# Changing a nanobody against a TlpA family disulfide reductase

## The starting design

The starting design is a 119-residue nanobody that sits against a TlpA family protein disulfide reductase from a Chitinophagaceae bacterium. All structures and outcomes here are model predictions, so experiments might show something different.

Target: MGNPVSLADFKGKYVLLDFWASWCVPCRAENPNIVKAFRTYKDKGFTVLGVALERPDDKQLWMDAIHKDQLTWTQVSDFKFWNNDVAKLYGIAAVPQNFLIDPNGKIIEKNIKGEELEKMLTELFVN

Starting nanobody: QVQLAETGGGLVQPGGARTLSCAASESYFNAFALGWYRQAPGKPRELVAEITTKGSTYYGDSLKGRFTISRDNAANTVNLQMNNLAPEDTALYYCNAQKSRSDYVRAYWGQGTQVTVSS

Modelled complex:
Amino acid sequence: MGNPVSLADFKGKYVLLDFWASWCVPCRAENPNIVKAFRTYKDKGFTVLGVALERPDDKQLWMDAIHKDQLTWTQVSDFKFWNNDVAKLYGIAAVPQNFLIDPNGKIIEKNIKGEELEKMLTELFVN
Amino acid sequence: QVQLAETGGGLVQPGGARTLSCAASESYFNAFALGWYRQAPGKPRELVAEITTKGSTYYGDSLKGRFTISRDNAANTVNLQMNNLAPEDTALYYCNAQKSRSDYVRAYWGQGTQVTVSS
């Protein structure tokens, strides 16, 4: 809920660090692909951390979007819109953006989505 | 690429008014959501005002109706009318534009214009 979350909490797993927002139409269009990936690989050492760039007044819209899009992984927002502290740390100027982080905390891919996301995860977990 | 230029800053007396303007080179604003942010010395940047492509507006809580954002698509500008200025309004004011594409929403920033309210 309001607990601090860091990438150290996810050591030992591949993490998709997903920058999105409830108001971001292309983010919402990608969410089903991430849901499919999460459901397929969550028991194989994969998870997602959602960082939402929400306005101060958008908490209910954010929670409604999480529910409607079935985003059942860890979700955080500081409600600072484009000044989101995590987004600034990662240099985020557009959404959606993401980073694939390996079990040791190293970024190994950026901005993978759609069929490319599925192909990448298949290569990591099946081949 | 989108470049944003702010004008209208400067020194103003307490209780005074000032209009900031932001223009884009090489781009049409009519497809952008536009906004103003500010950063006071030693403080994080904060949202001042936002106006959508359809003209809906949002304002930061601390402004209490003293500021008005407007857009002029024919002049390709976004403006911030600031009234009843006080020393706490002293800040670097940044123009912001958000471009929505089918695959992403991207934000662009100006370099800022300084507003200084004398104490």

Numbering runs sequentially along each chain, not by an antibody scheme. The binder's third variable loop, CDR3, pairs its backbone with a target loop: binder V105 hydrogen-bonds to target V95, and binder A107 to target A93. V105 also rests against the target's W23 and P26, with binder R106 against target A94.

The target's W82 meets binder A107, W109 and Q98, the last of which hydrogen-bonds to it and touches target F81. In CDR2, E50 also touches F81 and forms a salt bridge with target R55. Framework residues Y37 and R45 meet target N83.

## Design 1: S102D+D103F+Y104L+V105A

These changes are predicted to be very harmful relative to the start. Binder residues 102 to 104 originally only graze the target, whereas V105 sits against target W23 and P26. Alanine offers less nonpolar surface there, a possible cause, but the variant has no reliable pose to inspect.

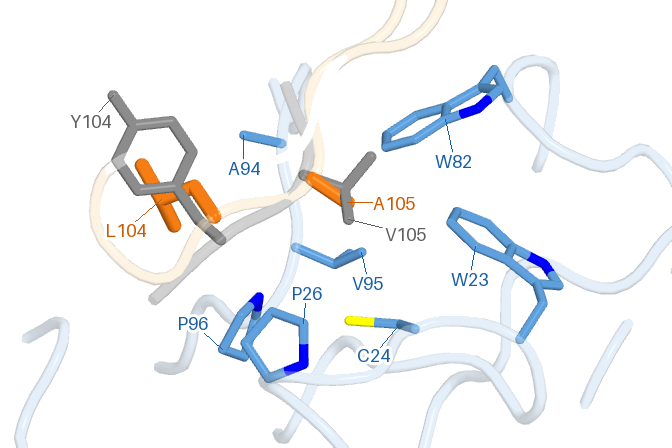
V105A and Y104L near target W23, P26 and V95, with old side chains gray, new ones orange and target residues blue. In every panel, a dashed line is a polar contact in that particular model; the text goes by what most predictions agree on, which may be fewer bonds.

## Design 2: Y58I+D103S+V105Q

The prediction is again strongly harmful. Binder Y58 has no lasting contact to lose, and D103 only brushes the target. Glutamine at 105 would bring a polar amide against the rings of target W23 and P26, plausibly a poor match, though its placement is uncertain.

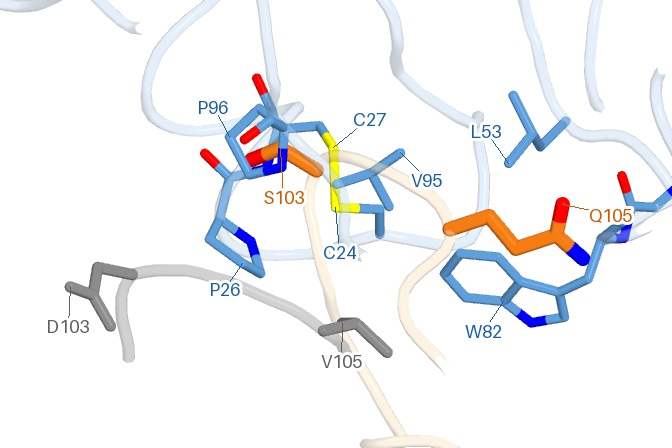
V105Q and D103S, laid onto the earlier pose, with target P26, W82 and V95.

## Design 3: D103W+Y104P+V105M

This combination is also predicted to be very harmful, and it leaves no dependable pose. Methionine keeps binder position 105 nonpolar but is longer than valine, while proline constrains the backbone just before the hydrogen bond to target V95. Either could upset the fit, as could the bulky tryptophan.

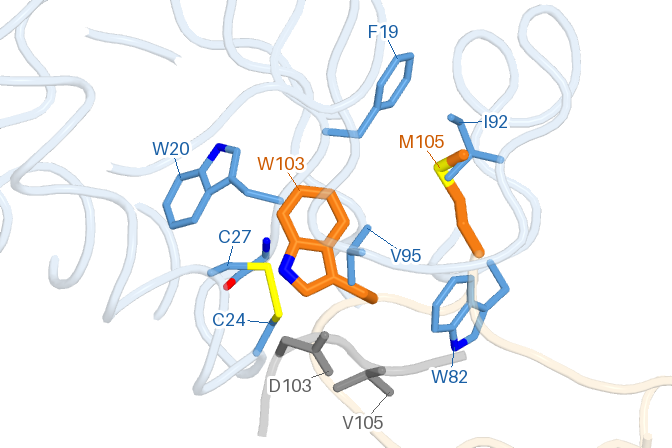
V105M and D103W, overlaid on the earlier pose, with target C24, C27 and V95.

## Design 4: S102Y+D103S+R106Y

The modelled effect is severely harmful. Binder V105 and A107 are intact, yet the nanobody no longer settles clearly on the target. Tyrosine may be awkward where R106 lay against target A94, or where S102 skimmed target P26, but the old contacts offer no firm explanation.

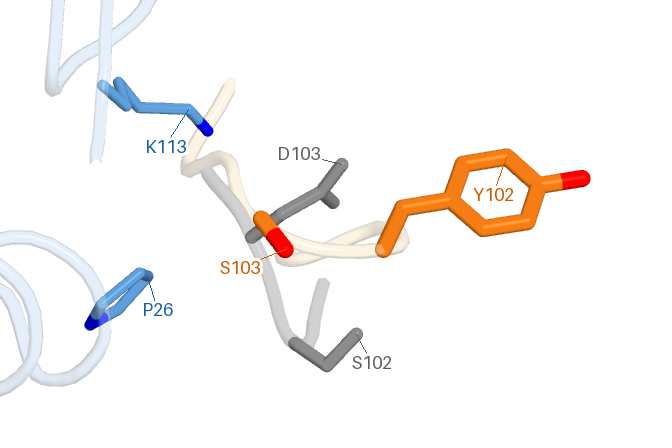
D103S and S102Y with target P26 and K113.

## Design 5: E50D+S102D+D103Y+A107Y

Together these are predicted to be very harmful. Aspartate shortens the binder side chain that reaches target R55. Tyrosine adds a large ring where A107 fits against target W82, which could push the paired backbones apart. Without a trustworthy new pose, that remains an inference.

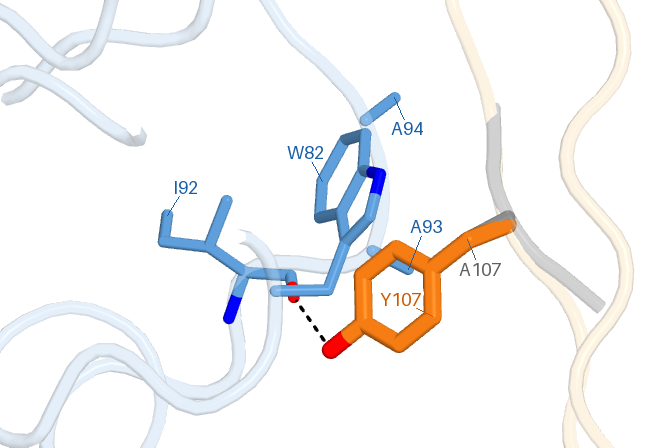
A107Y beside target W82, I92, A93 and A94.

## Design 6: Y28N+N30R+Q98M+D103S

This set is predicted to be harmless, about level with the start, and is not carried forward. Binder M98 keeps glutamine's contact with target F81 and W82 but gives up the hydrogen bond, suggesting that bond is dispensable. Binder S103 is as peripheral as the aspartate it replaces, and CDR1 positions 28 and 30 stay off the interface.

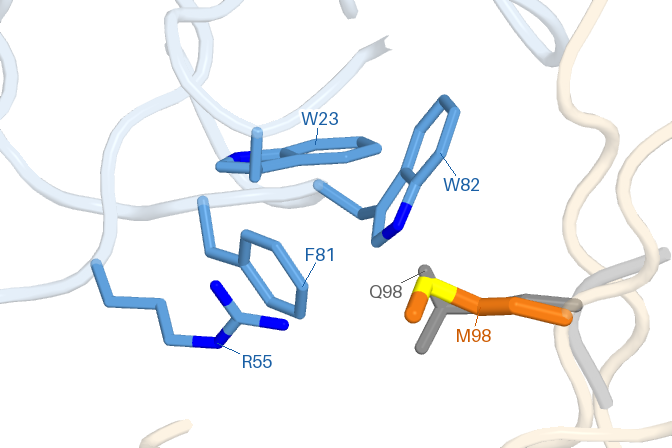
Q98M among target W23, R55, F81 and W82.

## Design 7: Q98V+Y104G+V105A

These changes come out as harmful in the prediction. All three shrink binder side chains, probably leaving less to cover target F81 and W82 from position 98, and W23 and P26 from 105. Glycine may also loosen the loop. The new contacts cannot be assigned reliably.

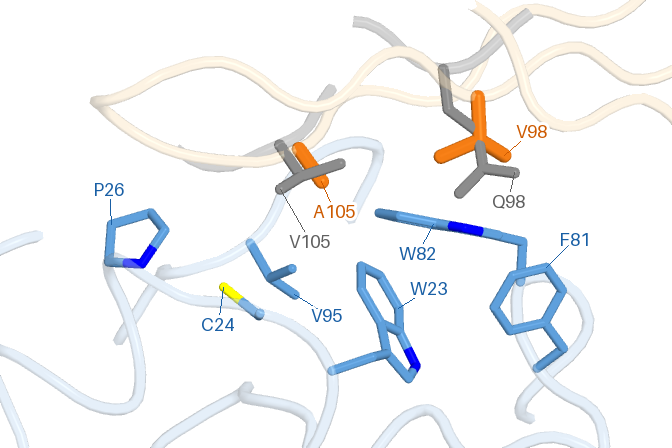
V105A and Q98V with target W23, P26, F81 and W82.

## Design 8: Q98M+S102L+D103V+A107F

A strongly harmful effect is predicted, with no clear bound arrangement. Q98M is tolerated in design 6, so suspicion falls on the other changes. Phenylalanine at binder position 107, like tyrosine before it, may be too large for the space beside target W82 and A93.

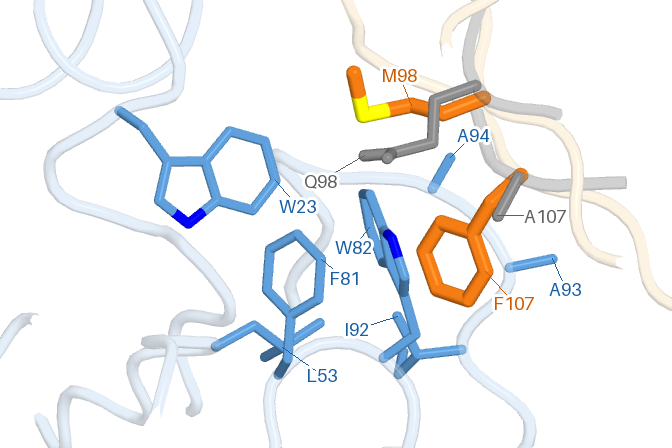
A107F and Q98M with target F81, W82 and A93.

## Design 9: S102N+V105F+A107E

This trio is expected to be very harmful. It enlarges both binder residues that pair with the target backbone at V95 and A93, and would place a negative charge by target W82. Crowding or burial of that charge could explain why no convincing pose emerges.

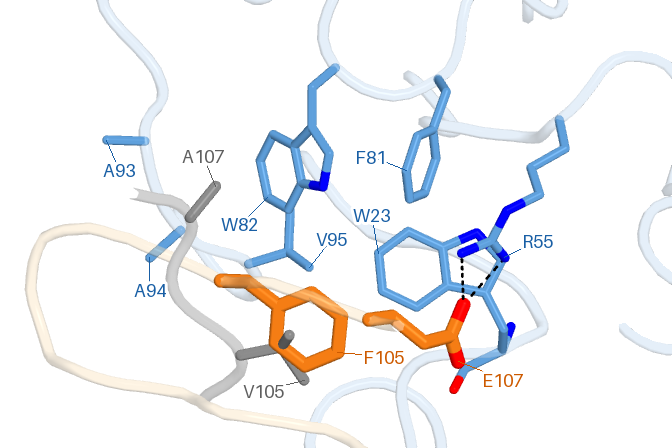
V105F and A107E with target W23, W82, A93 and V95.

## Design 10: Y58W+Y104M+V105Q+A107Y

Here too the computed outcome is very harmful. V105Q and A107Y each recur from earlier losing designs, replacing compact nonpolar groups against target W23, P26 and W82. With the pose unresolved, nothing can be said separately about Y58W or Y104M.

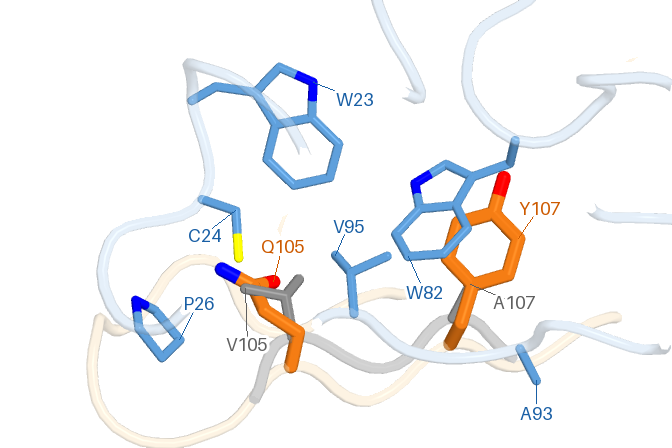
V105Q and A107Y, placed on the earlier pose, with target W23, P26 and W82.

## Design 11: E50A+S102G+Y104D+A107P

The changes are predicted to be highly harmful. No dependable pose remains, but chemistry suggests possible causes. Alanine at binder position 50 cannot form the salt bridge with target R55, and proline at 107 lacks a backbone NH, which may disrupt pairing with target A93.

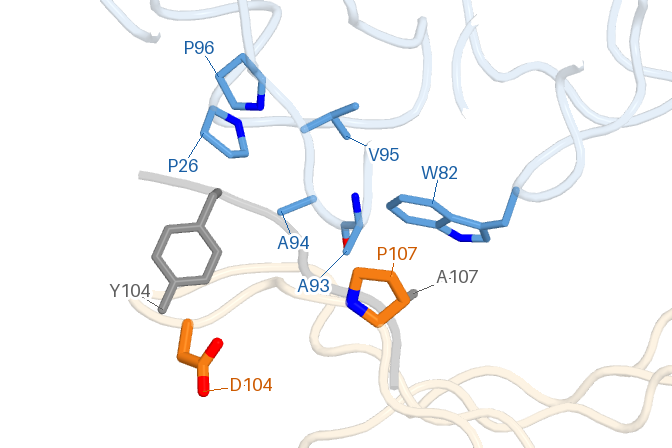
A107P and Y104D, superimposed on the earlier pose, with target W82 and A93 through P96.

## Design 12: E50D+Q98V+Y104W+R106A

This combination is predicted to be harmless but no improvement, so the start remains the best design so far. Binder D50 keeps the salt bridge and lies against target R55, as binder Y58 now does too. Positions 50 and 98 both lose target F81, though V98 still meets W82. Binder W104 only grazes the surface, and A106 still rests on target A94, suggesting that arginine's length and charge are unnecessary there.

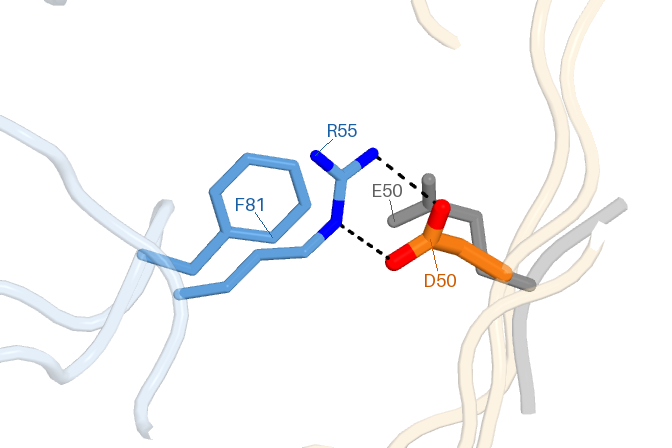
E50D with target R55 and F81.

## Design 13: E50Y+Y104K+A107Y

The predicted effect is very harmful. Tyrosine at binder position 50 removes the charge that complements target R55, and A107Y again adds bulk by target W82. Either might account for the lack of a settled pose, and the lysine's share cannot be separated.

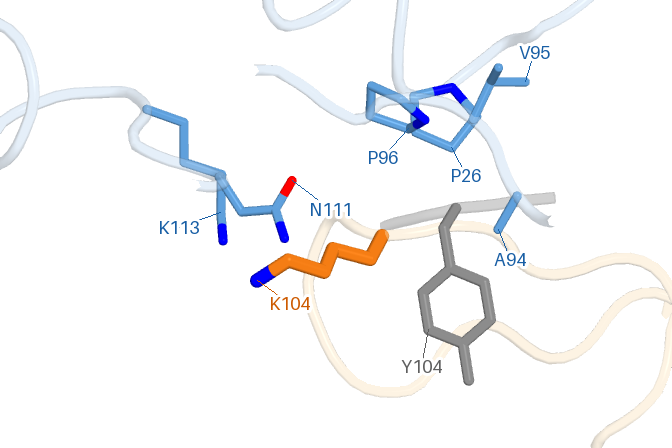
Y104K near target P26, A94, P96 and K113.

## Design 14: Y104F+V105I+R106Y

These changes are predicted to be harmful, and the pose becomes uncertain. Y104F removes only a hydroxyl and V105I adds only a carbon, so the space by target W23 and P26 may be tight. Alternatively, the fault may lie with R106Y beside target A94, a change shared with design 4.

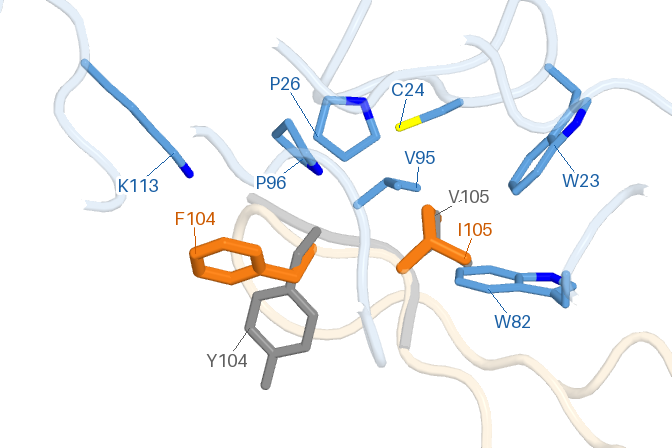
V105I and Y104F with target W23, P26, V95 and P96.

## Design 15: Y58W+Q98M+Y104R

This set is predicted to be helpful, and all three changes carry forward as the best design so far. Where binder Y58 had no persistent contact, the larger tryptophan lies against target P56 and D57 and hydrogen-bonds to D57. Binder M98 loses glutamine's hydrogen bond but reaches target W23 as well as F81 and W82, and its flexible, sulfur-containing chain suits such aromatic surroundings.

Binder R104 touches the target as lightly as tyrosine did. Since Q98M brings no net gain in design 6, W58 is a plausible contributor, though no design isolates it.

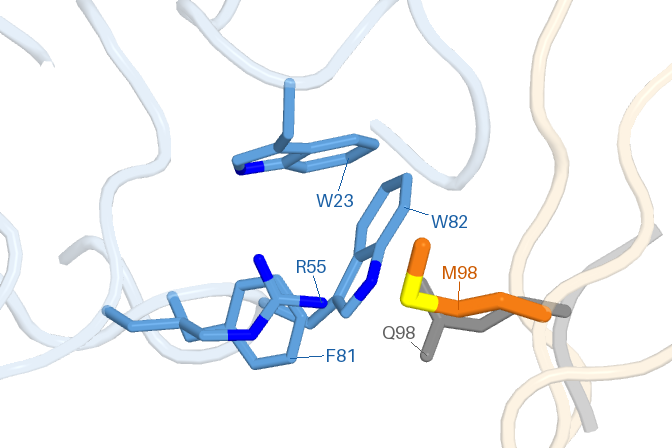
Q98M alongside target W23, R55, F81 and W82.

## Design 16: K99I+R101S+R106Y+A107D

Against design 15, these changes are predicted to be very harmful, and they are dropped. Binder K99 and R101 have little contact to lose. Aspartate at 107 would put a charge against target W82, and R106Y again accompanies a loss. Both are suspects, with no reliable pose to distinguish them.

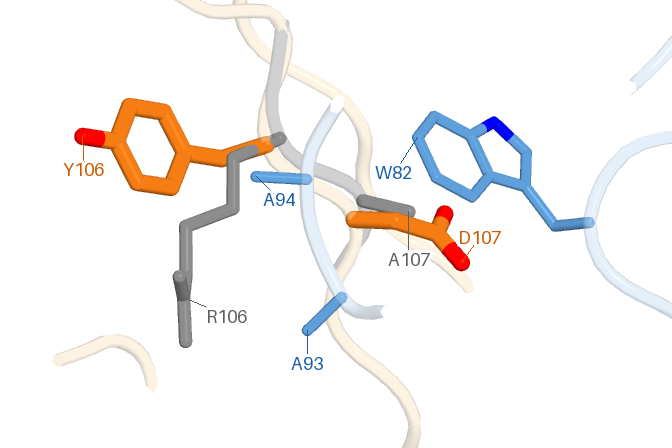
A107D and R106Y with target W82, A93 and A94.

## Design 17: N30R+A33S+T52Q+R106P

The prediction is strongly helpful compared with design 15, so all four changes join the best design so far. Binder R30 stays off the interface, while S33 and Q52 newly brush target R55. P106 only skims target A93 and A94, where arginine lay firmly on A94. Elsewhere, binder V105 gains contact with target C24, and binder D61 no longer sits near the like charge of target D57.

These modest shifts do not fully explain so large a gain. Proline may hold the backbone between V105 and A107 in a shape suited to pairing, but its effect is not tested alone.

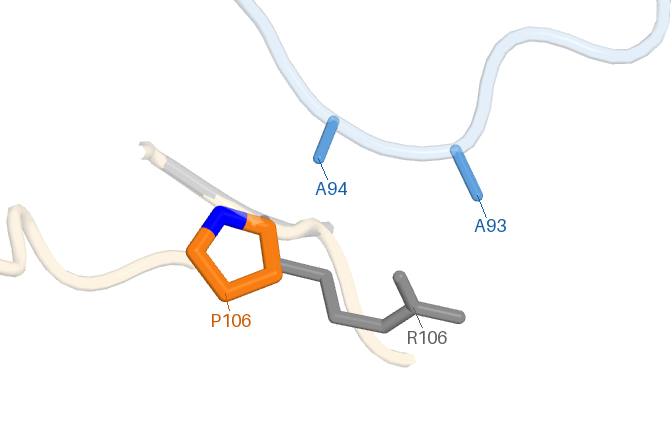
R106P beside target A93 and A94.

## Design 18: Y28H+F32L+Y59I+S100E

Added to design 17, these changes are predicted to be helpful and are kept. Binder S100 only grazed target V25 and P26, whereas glutamate rests against V25, presumably through the nonpolar part of its longer chain. Binder D103 also gains a backbone hydrogen bond to target K113. Binder positions 28, 32 and 59 make no steady contact before or after, so any contribution from them is probably indirect.

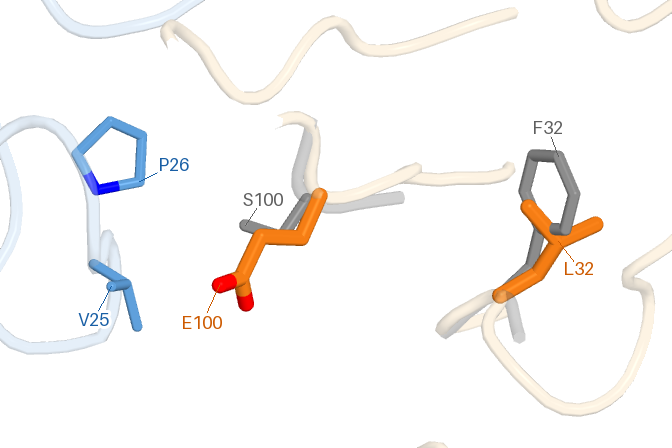
S100E and F32L with target V25 and P26.

## The final design

Design 18 is the best overall, with a well-defined modelled interface and predicted binding far better than the start. It carries Y28H+N30R+F32L+A33S+T52Q+Y58W+Y59I+Q98M+S100E+Y104R+R106P.

Final nanobody: QVQLAETGGGLVQPGGARTLSCAASESHFRALSLGWYRQAPGKPRELVAEIQTKGSTWIGDSLKGRFTISRDNAANTVNLQMNNLAPEDTALYYCNAMKERSDRVPAYWGQGTQVTVSS

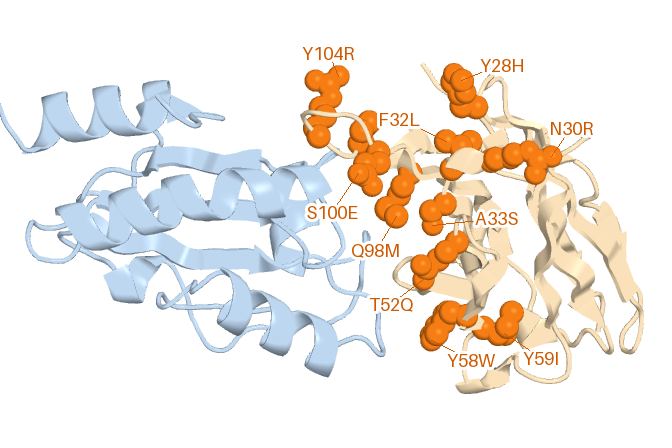
The whole final complex, with the target pale blue, the binder pale orange and side chains that differ from the start as orange spheres.

## What this target wants from a binder

The predictions favor a CDR3 that pairs its backbone with target A93 and V95, using compact nonpolar side chains: valine at binder position 105 and alanine at 107. Every design that replaces either fares worse, although always with other changes present. Between them, position 106 accepts arginine or alanine, and proline belongs to the largest gain.

The target's aromatic patch of W23, F81 and W82 is well served by methionine at binder position 98, with W109 also covering W82. Target R55 is matched by an acidic residue at binder position 50, either glutamate or aspartate. At the edges, the favored designs reach target P56 and D57 with tryptophan at 58, and target V25 with glutamate at 100. The binder's framework completes the interface, with Y37 and R45 on target N83 and L47 on target P56.

Binder positions 103 and 104 tolerate some variation. What the predictions argue against is reshaping V105, putting rings, acids or proline at 107, placing tyrosine at 106 and, less certainly, removing the charge at 50.